# Fitting a minibinder to a nucleotidyltransferase domain

How do you cover an oily patch surrounded by charges? This site, on a polymerase beta nucleotidyltransferase domain-containing protein from a marine sediment metagenome, mixes leucine, isoleucine and aromatic rings with acidic and basic side chains. A partner must bury nonpolar surface without stranding polar groups away from water.

The target sequence: MNNKILKKISNFFTKQKDVVAVYLYGSRAKGEETDKSDLDLAILFKKPLTKYERILELRVEVQKVVGDVFFVDAREIYLSLSPVFLGEVISSGRIVFCRDEGKRIKFEVEAMRIIDDSEQIRRINLYYLKKSLKEGSYGRTKSSTKIT

The starting minibinder, 76 residues long: PAELSRREAREVKRVARRMIRMIRSGASDEEFEALIAGTESERVKAMFRVIYKAYRSSGNRKPALRNLAWVLRLSP

This is the structural model for those sequences.
Amino acid sequence: MNNKILKKISNFFTKQKDVVAVYLYGSRAKGEETDKSDLDLAILFKKPLTKYERILELRVEVQKVVGDVFFVDAREIYLSLSPVFLGEVISSGRIVFCRDEGKRIKFEVEAMRIIDDSEQIRRINLYYLKKSLKEGSYGRTKSSTKIT
Amino acid sequence: PAELSRREAREVKRVARRMIRMIRSGASDEEFEALIAGTESERVKAMFRVIYKAYRSSGNRKPALRNLAWVLRLSP
């Protein structure tokens, strides 16, 4: 990724007072991109958006900044999104712009808690699925332990 | 923000496809304004005002078509 383009994007966001932070995520953040790969941005706002046109406005303006080089995809990030998506942005992504590090870190800490909780649930479910398949007793553990 | 309703998602697709055709055919400003004015959902109308304003100010087809391609990705 061209650092000159990322700096232009960051400079654009300095003027967007409702934006706390912007992440680059996806293939370009992981170094897995092709020339045709999207420029994927996740945008953390001070307050969750109520109107779709705001994210579209930002996408339109960033697309102007990058010209024809990339197709820009811009998404709002907030805590009720899928844990997989949250992890892709905050764990594998890169910070392009940050206005308020305190708010960004607070968001990331809460998101990591959500991610960890979801992984723990998946691990527990996988354990019981494996146990059920091995013993041929799908669901038995839940019912037998509570009755006895 | 609240997700687009199924009706709004269908309207986004319909209006986006018409606007693409209108850009390619060289439609007039009056035709674009009529398309937006005839859009039922206020949220959908607001989205297409953003796209049309950007297109009108630059006159460039390629950026406008990219904005419309992005909008089509918002709905299944």

Every structure and binding verdict here comes from computation, not experiment. Each step makes one or more substitutions in the binder and compares the variant with the running best.

## Step 1: N67H

How does N67H change predicted binding?

Result: It erodes it severely. Binder N67, on helix 4, hydrogen-bonds to target R59, whereas the histidine variant cannot be placed reliably. The larger ring may not fit that bond's geometry.

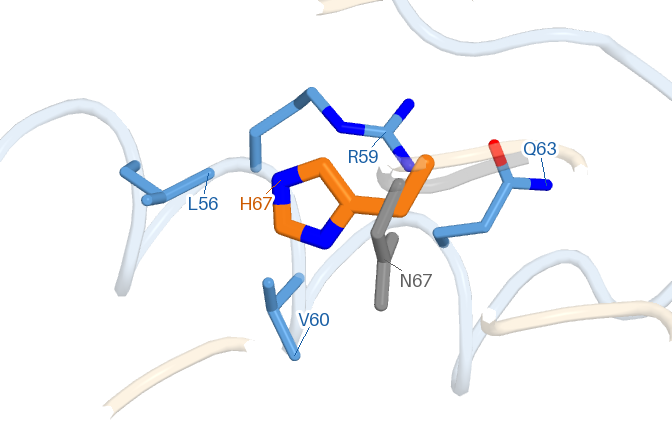
N67H overlaid on the earlier pose near target L56, R59, V60 and Q63, with the old side chain gray, the new one orange and target residues blue. Each close-up shows one of several predicted models, with close polar atoms joined by dashes; the description keeps to bonds found in a majority of the models.

## Step 2: N67D

Is predicted binding gained or reduced with N67D?

Result: Greatly reduced. Aspartate looks like a natural partner for target R59, yet no dependable complex emerges, leaving no contacts to explain why. Together, the two substitutions suggest that this position prefers a small, neutral amide.

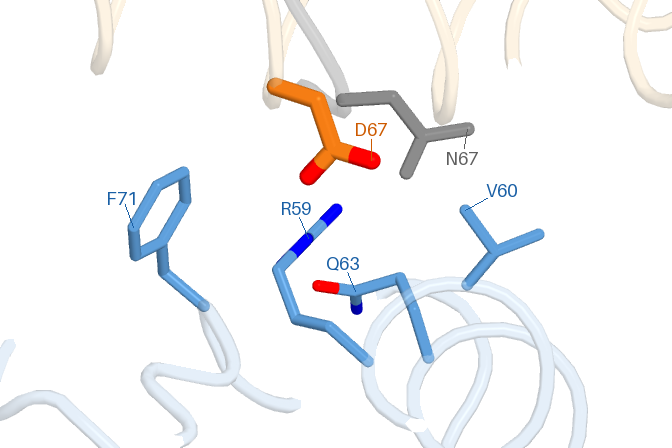
N67D overlaid on the earlier pose near target R59, V60, Q63 and F71.

## Step 3: M47L

For modelled binding, is M47L an upgrade or a downgrade?

Result: An upgrade, and the new running best. On binder helix 3, methionine touches only target Y52, while leucine also reaches E53 and L56. Its branched shape probably fits the target helix more closely. Elsewhere, binder W70 gains target I55 and binder L74 gains target Y52, although binder L4, R43 and A69 give up contacts.

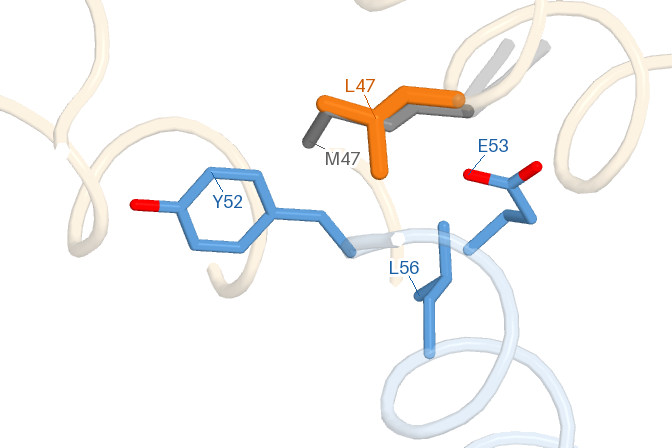
M47L beside target Y52, E53 and L56.

## Step 4: R66S

Judge the R66S variant: does predicted binding drop?

Result: No, it climbs sharply, and S66 is carried forward. The arginine on helix 4 forms a salt bridge with target D68 and leans on F71. Serine instead hydrogen-bonds to target R59 and Q63, while binder L4 and A69 recover their lost contacts. A short polar side chain may cost less to hold still than a long, flexible one.

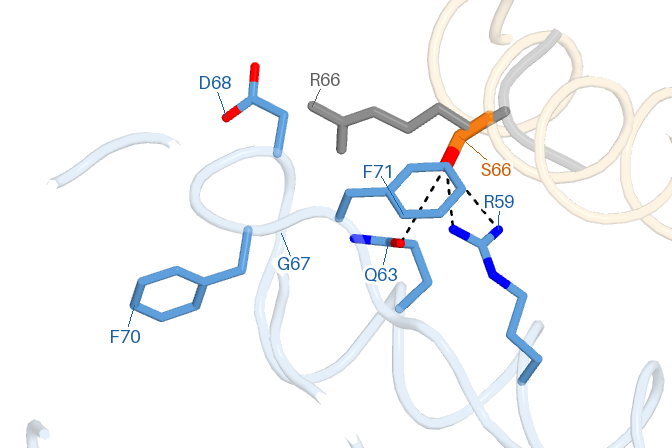
R66S among target R59, Q63, D68 and F71.

## Step 5: W70Y

What does W70Y do to computed binding?

Result: It weakens it greatly. Binder W70 lies against target I55, L56 and R59 and hydrogen-bonds to D73. Tyrosine bonds to the backbone of target A74 instead and loses I55, while binder L47 loses target L56. In this design, the smaller ring seems to fill the space less well.

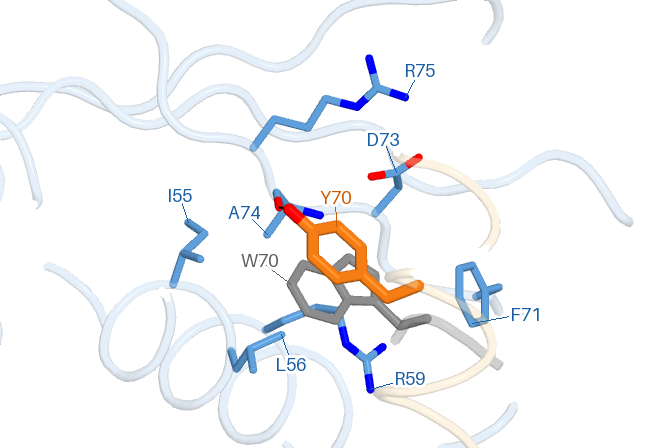
W70Y near target I55, L56, R59, D73 and A74.

## Step 6: E3K, W70F and R73H

Do E3K, W70F and R73H together raise or reduce predicted binding?

Result: They reduce it steeply. Phenylalanine keeps much of the tryptophan's packing but cannot hydrogen-bond to target D73. Histidine loses the salt bridges from binder R73 to target D38 and D73. Binder position 3 only grazes the target either way. The lost polar pairings are plausible causes, but their effects cannot be separated.

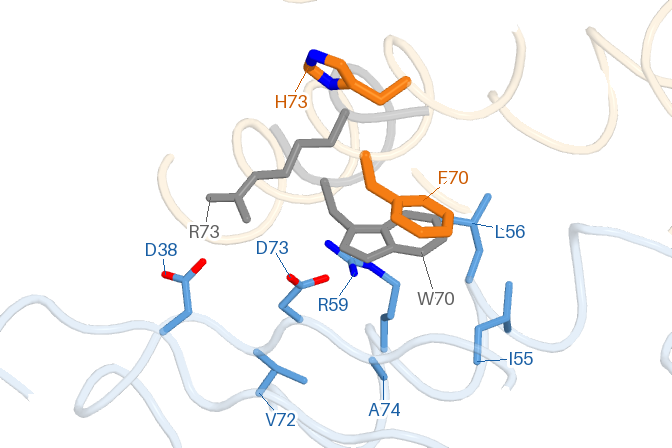
W70F and R73H near target D38, I55, L56, R59 and D73.

## Step 7: P1Y

Is P1Y an upgrade or a downgrade for expected binding?

Result: A large downgrade. At the binder's N-terminus, both residues rest against target L49 through Y52, and tyrosine even adds a backbone hydrogen bond with L49. The contacts do not explain this loss.

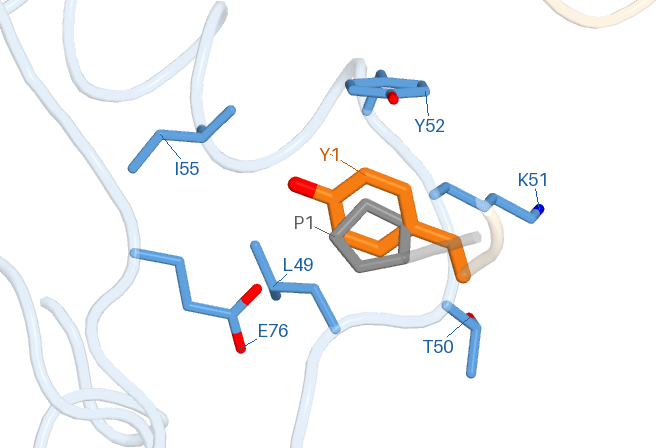
P1Y beside target L49, T50, K51 and Y52.

## Step 8: W70E

Consider W70E: does modelled binding drop?

Result: Yes, drastically, and the variant finds no convincing placement. Glutamate removes the broad ring covering target I55 and L56 and would bring a negative charge near target D73. Both changes are likely to be costly.

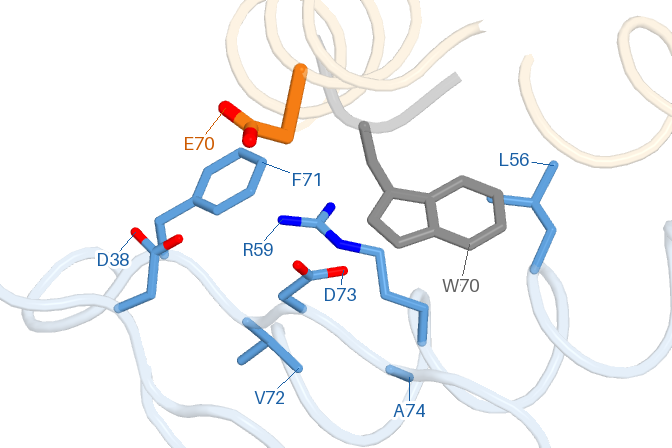
W70E overlaid on the earlier pose near target D38, L56, R59 and D73.

## Step 9: A2S, E3S and R43Q

How do A2S, E3S and R43Q change predicted binding?

Result: They boost it, and all three enter the running best. Binder S2 keeps the backbone hydrogen bond to target Y52 and adds bonds to the backbones of L49 and K51. Binder Q43 trades arginine's packing against target Y52 for a bond to its backbone and contact with K51. Binder S3 stays peripheral, and binder P1 moves to target Y78. Neutral polar groups may suit this exposed backbone, though no single substitution can take the credit.

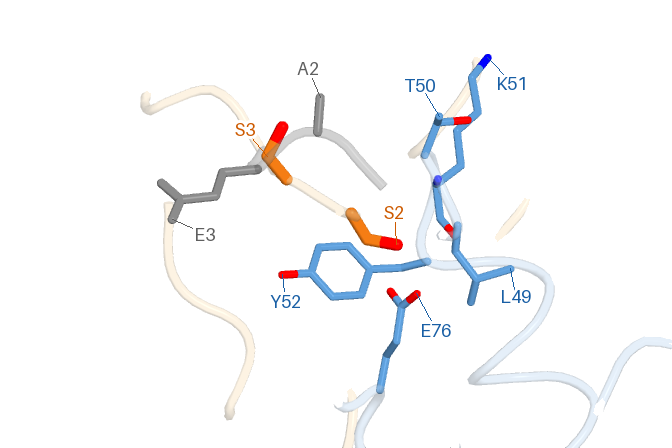
A2S and E3S near target L49, T50, K51 and Y52, with the old binder overlaid on the new pose.

## Step 10: S2P, A54D and R73W

Is computed binding gained or reduced with S2P, A54D and R73W?

Result: Much reduced. Proline, lacking a backbone NH and a hydroxyl, loses the hydrogen bonds to target L49 and K51. Tryptophan gives up the salt bridges to target D38 and D73 and finds no lasting contact. Binder D54 gains a salt bridge with target K64, apparently too little to compensate.

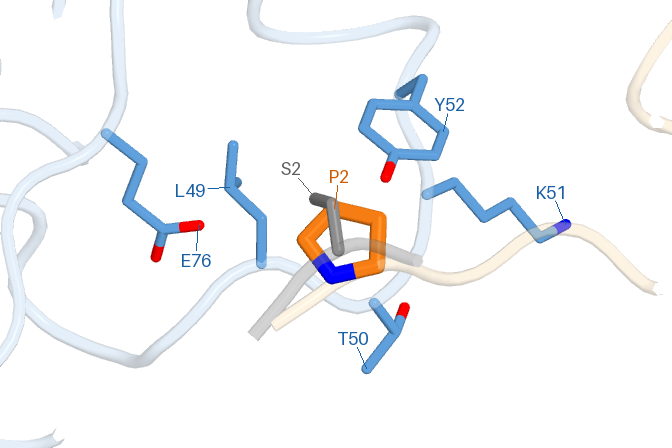
S2P beside target L49, T50, K51 and Y52.

## Step 11: A46G

For predicted binding, is A46G an upgrade or a downgrade?

Result: Neither; it is a sideways move, and the running best keeps A46. Alanine rests against target E53, which glycine hardly reaches. That small contact seems to contribute little.

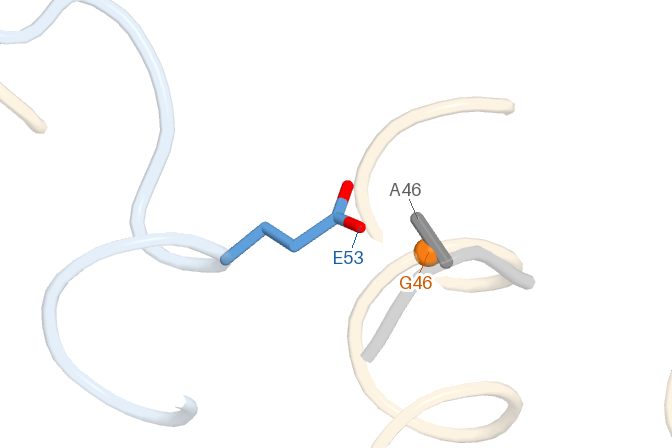
A46G beside target E53.

## Step 12: S2A, M19F and W70Y

Judge S2A, M19F and W70Y together: does expected binding drop?

Result: No, it holds about steady, and the running best stands. Binder A2 loses the hydrogen bond to target K51 but keeps those to L49 and Y52. Binder position 19, on helix 1, stays off the interface.

In the running best, binder W70 now bonds to the backbone of target A74, and tyrosine preserves that bond while losing target I55 and F71. This may explain the contrast with step 5, although the accompanying substitutions could also compensate.

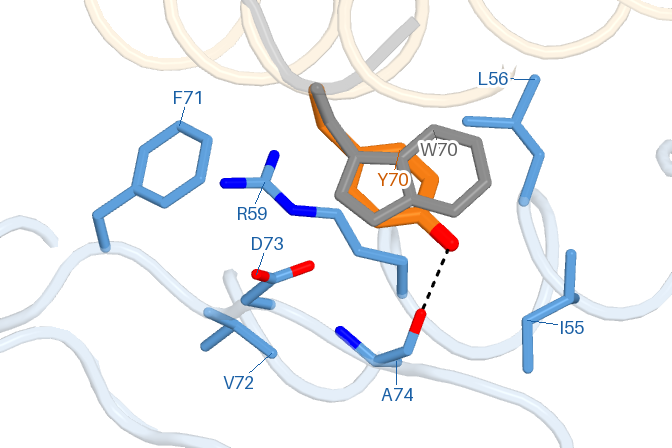
W70Y among target I55, L56, R59, F71, D73 and A74.

## Step 13: P1F, S66D and R73H

What happens to modelled binding with P1F, S66D and R73H?

Result: It erodes badly, with no trustworthy complex to inspect. At risk are binder P1's contact with target Y78, binder S66's bonds to target R59 and Q63, and binder R73's salt bridges. Any of the three changes could be responsible.

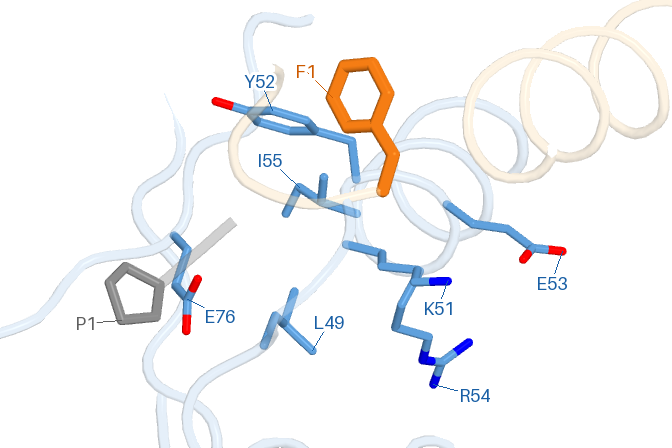
P1F overlaid on the earlier pose near target L49, K51, Y52 and E76.

## Step 14: L47Q

Is predicted binding gained or reduced with L47Q?

Result: Heavily reduced. Glutamine still touches target Y52 and L56, but the binder shifts, and its S2 and Q43 lose their hold on target K51. A polar amide probably sits poorly on this nonpolar patch.

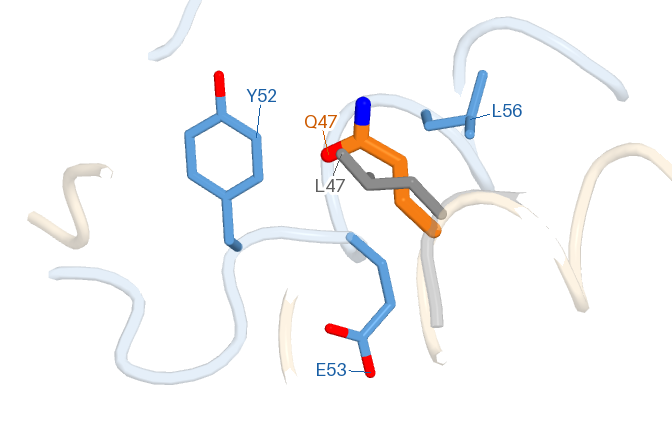
L47Q beside target Y52, E53 and L56.

## Step 15: S3T, A54R and L74Y

Do S3T, A54R and L74Y upgrade or downgrade computed binding?

Result: They downgrade it severely. Beforehand, binder S3 and A54 only brush the target, while binder L74 lies against target Y52. The variant has no reliable bound arrangement. Added bulk might crowd the interface, but the cause remains unresolved.

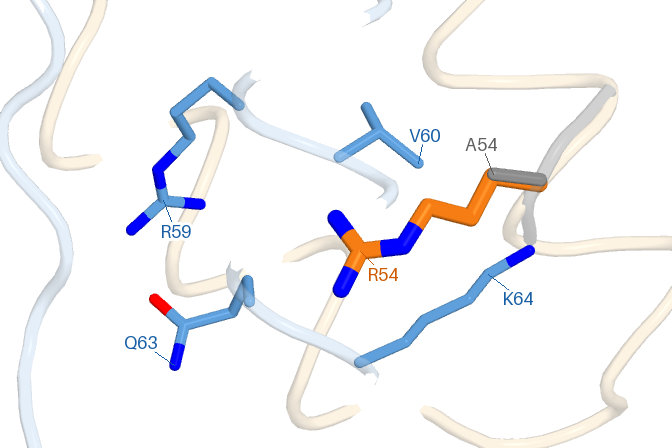
A54R overlaid on the earlier pose near target R59, V60, Q63 and K64.

## Step 16: L74F

Consider L74F: does predicted binding drop?

Result: Yes, it drops. Leucine, just past binder helix 4, contacts target Y52, whereas phenylalanine meets target D73 instead. Binder Q43 also loses target K51 and Y52, despite some new contacts at the binder's N-terminus. A carboxylate is probably a poorer neighbor than tyrosine for a nonpolar side chain.

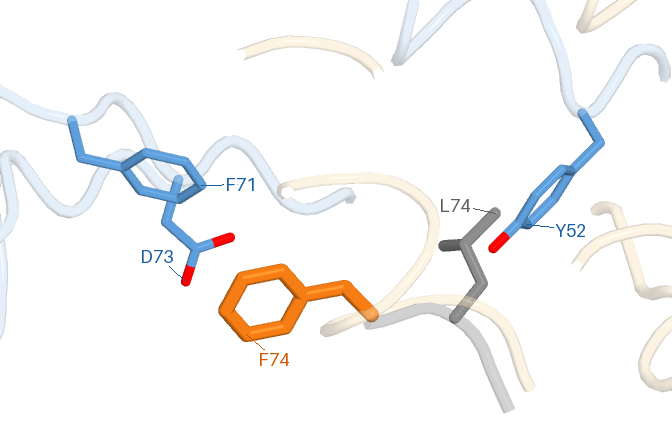
L74F near target Y52, F71 and D73.

## Step 17: L4F

How does L4F change expected binding?

Result: It erodes it. In the binder's N-terminal loop, both leucine and phenylalanine lie against target Y52, so the contacts offer no clear reason.

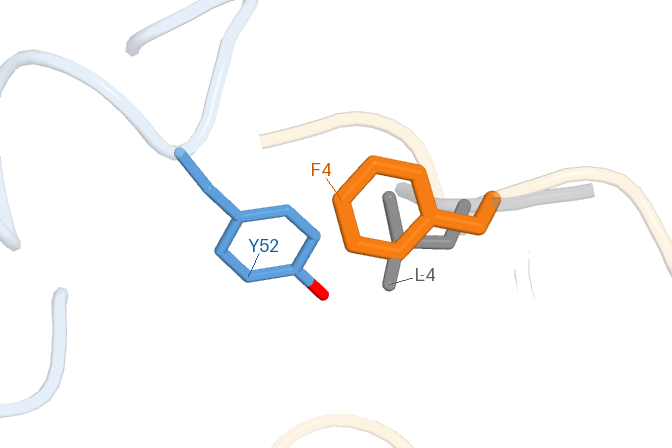
L4F beside target Y52.

## What this target wants from a binder

The best design overall comes from step 9. It carries A2S, E3S, R43Q, M47L and R66S, has a confidently modelled interface, and is predicted to bind far better than the start.

Its sequence: PSSLSRREAREVKRVARRMIRMIRSGASDEEFEALIAGTESEQVKALFRVIYKAYRSSGNRKPALSNLAWVLRLSP

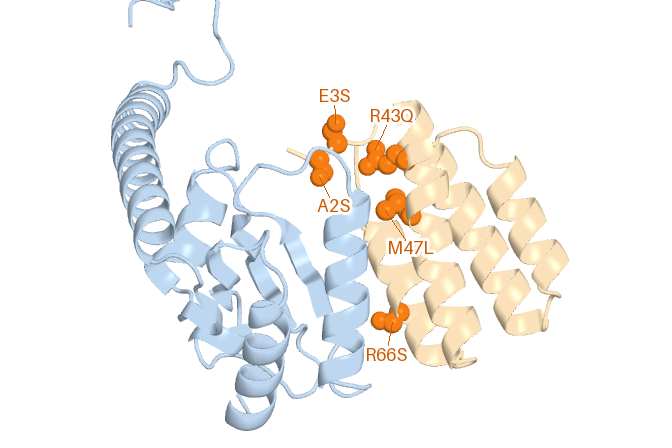
The whole final complex, with the target pale blue, the binder pale orange and side chains that differ from the start as orange spheres.

The predictions favor a nonpolar center over target Y52, I55 and L56, supplied by binder L4, L47, V50, I51, W70, V71 and L74. Leucine is the best residue tried at binder positions 4, 47 and 74. Tryptophan is the safest at 70, where tyrosine is tolerated in only one combination.

Around that center, they favor neutral hydrogen-bonding residues: binder S66 and N67 facing target R59, and binder S2 and Q43, introduced together with S3, along the target backbone around K51. Binder R73 pairs with target D38 and D73 and appears worth keeping, although it is never changed alone.

The predictions argue against histidine or aspartate at binder position 67, glutamine at 47, glutamate at 70, and aromatic rings at 1, 4 or 74. They also caution against choosing by charge alone, since a small serine at binder position 66 outperforms a salt-bridging arginine.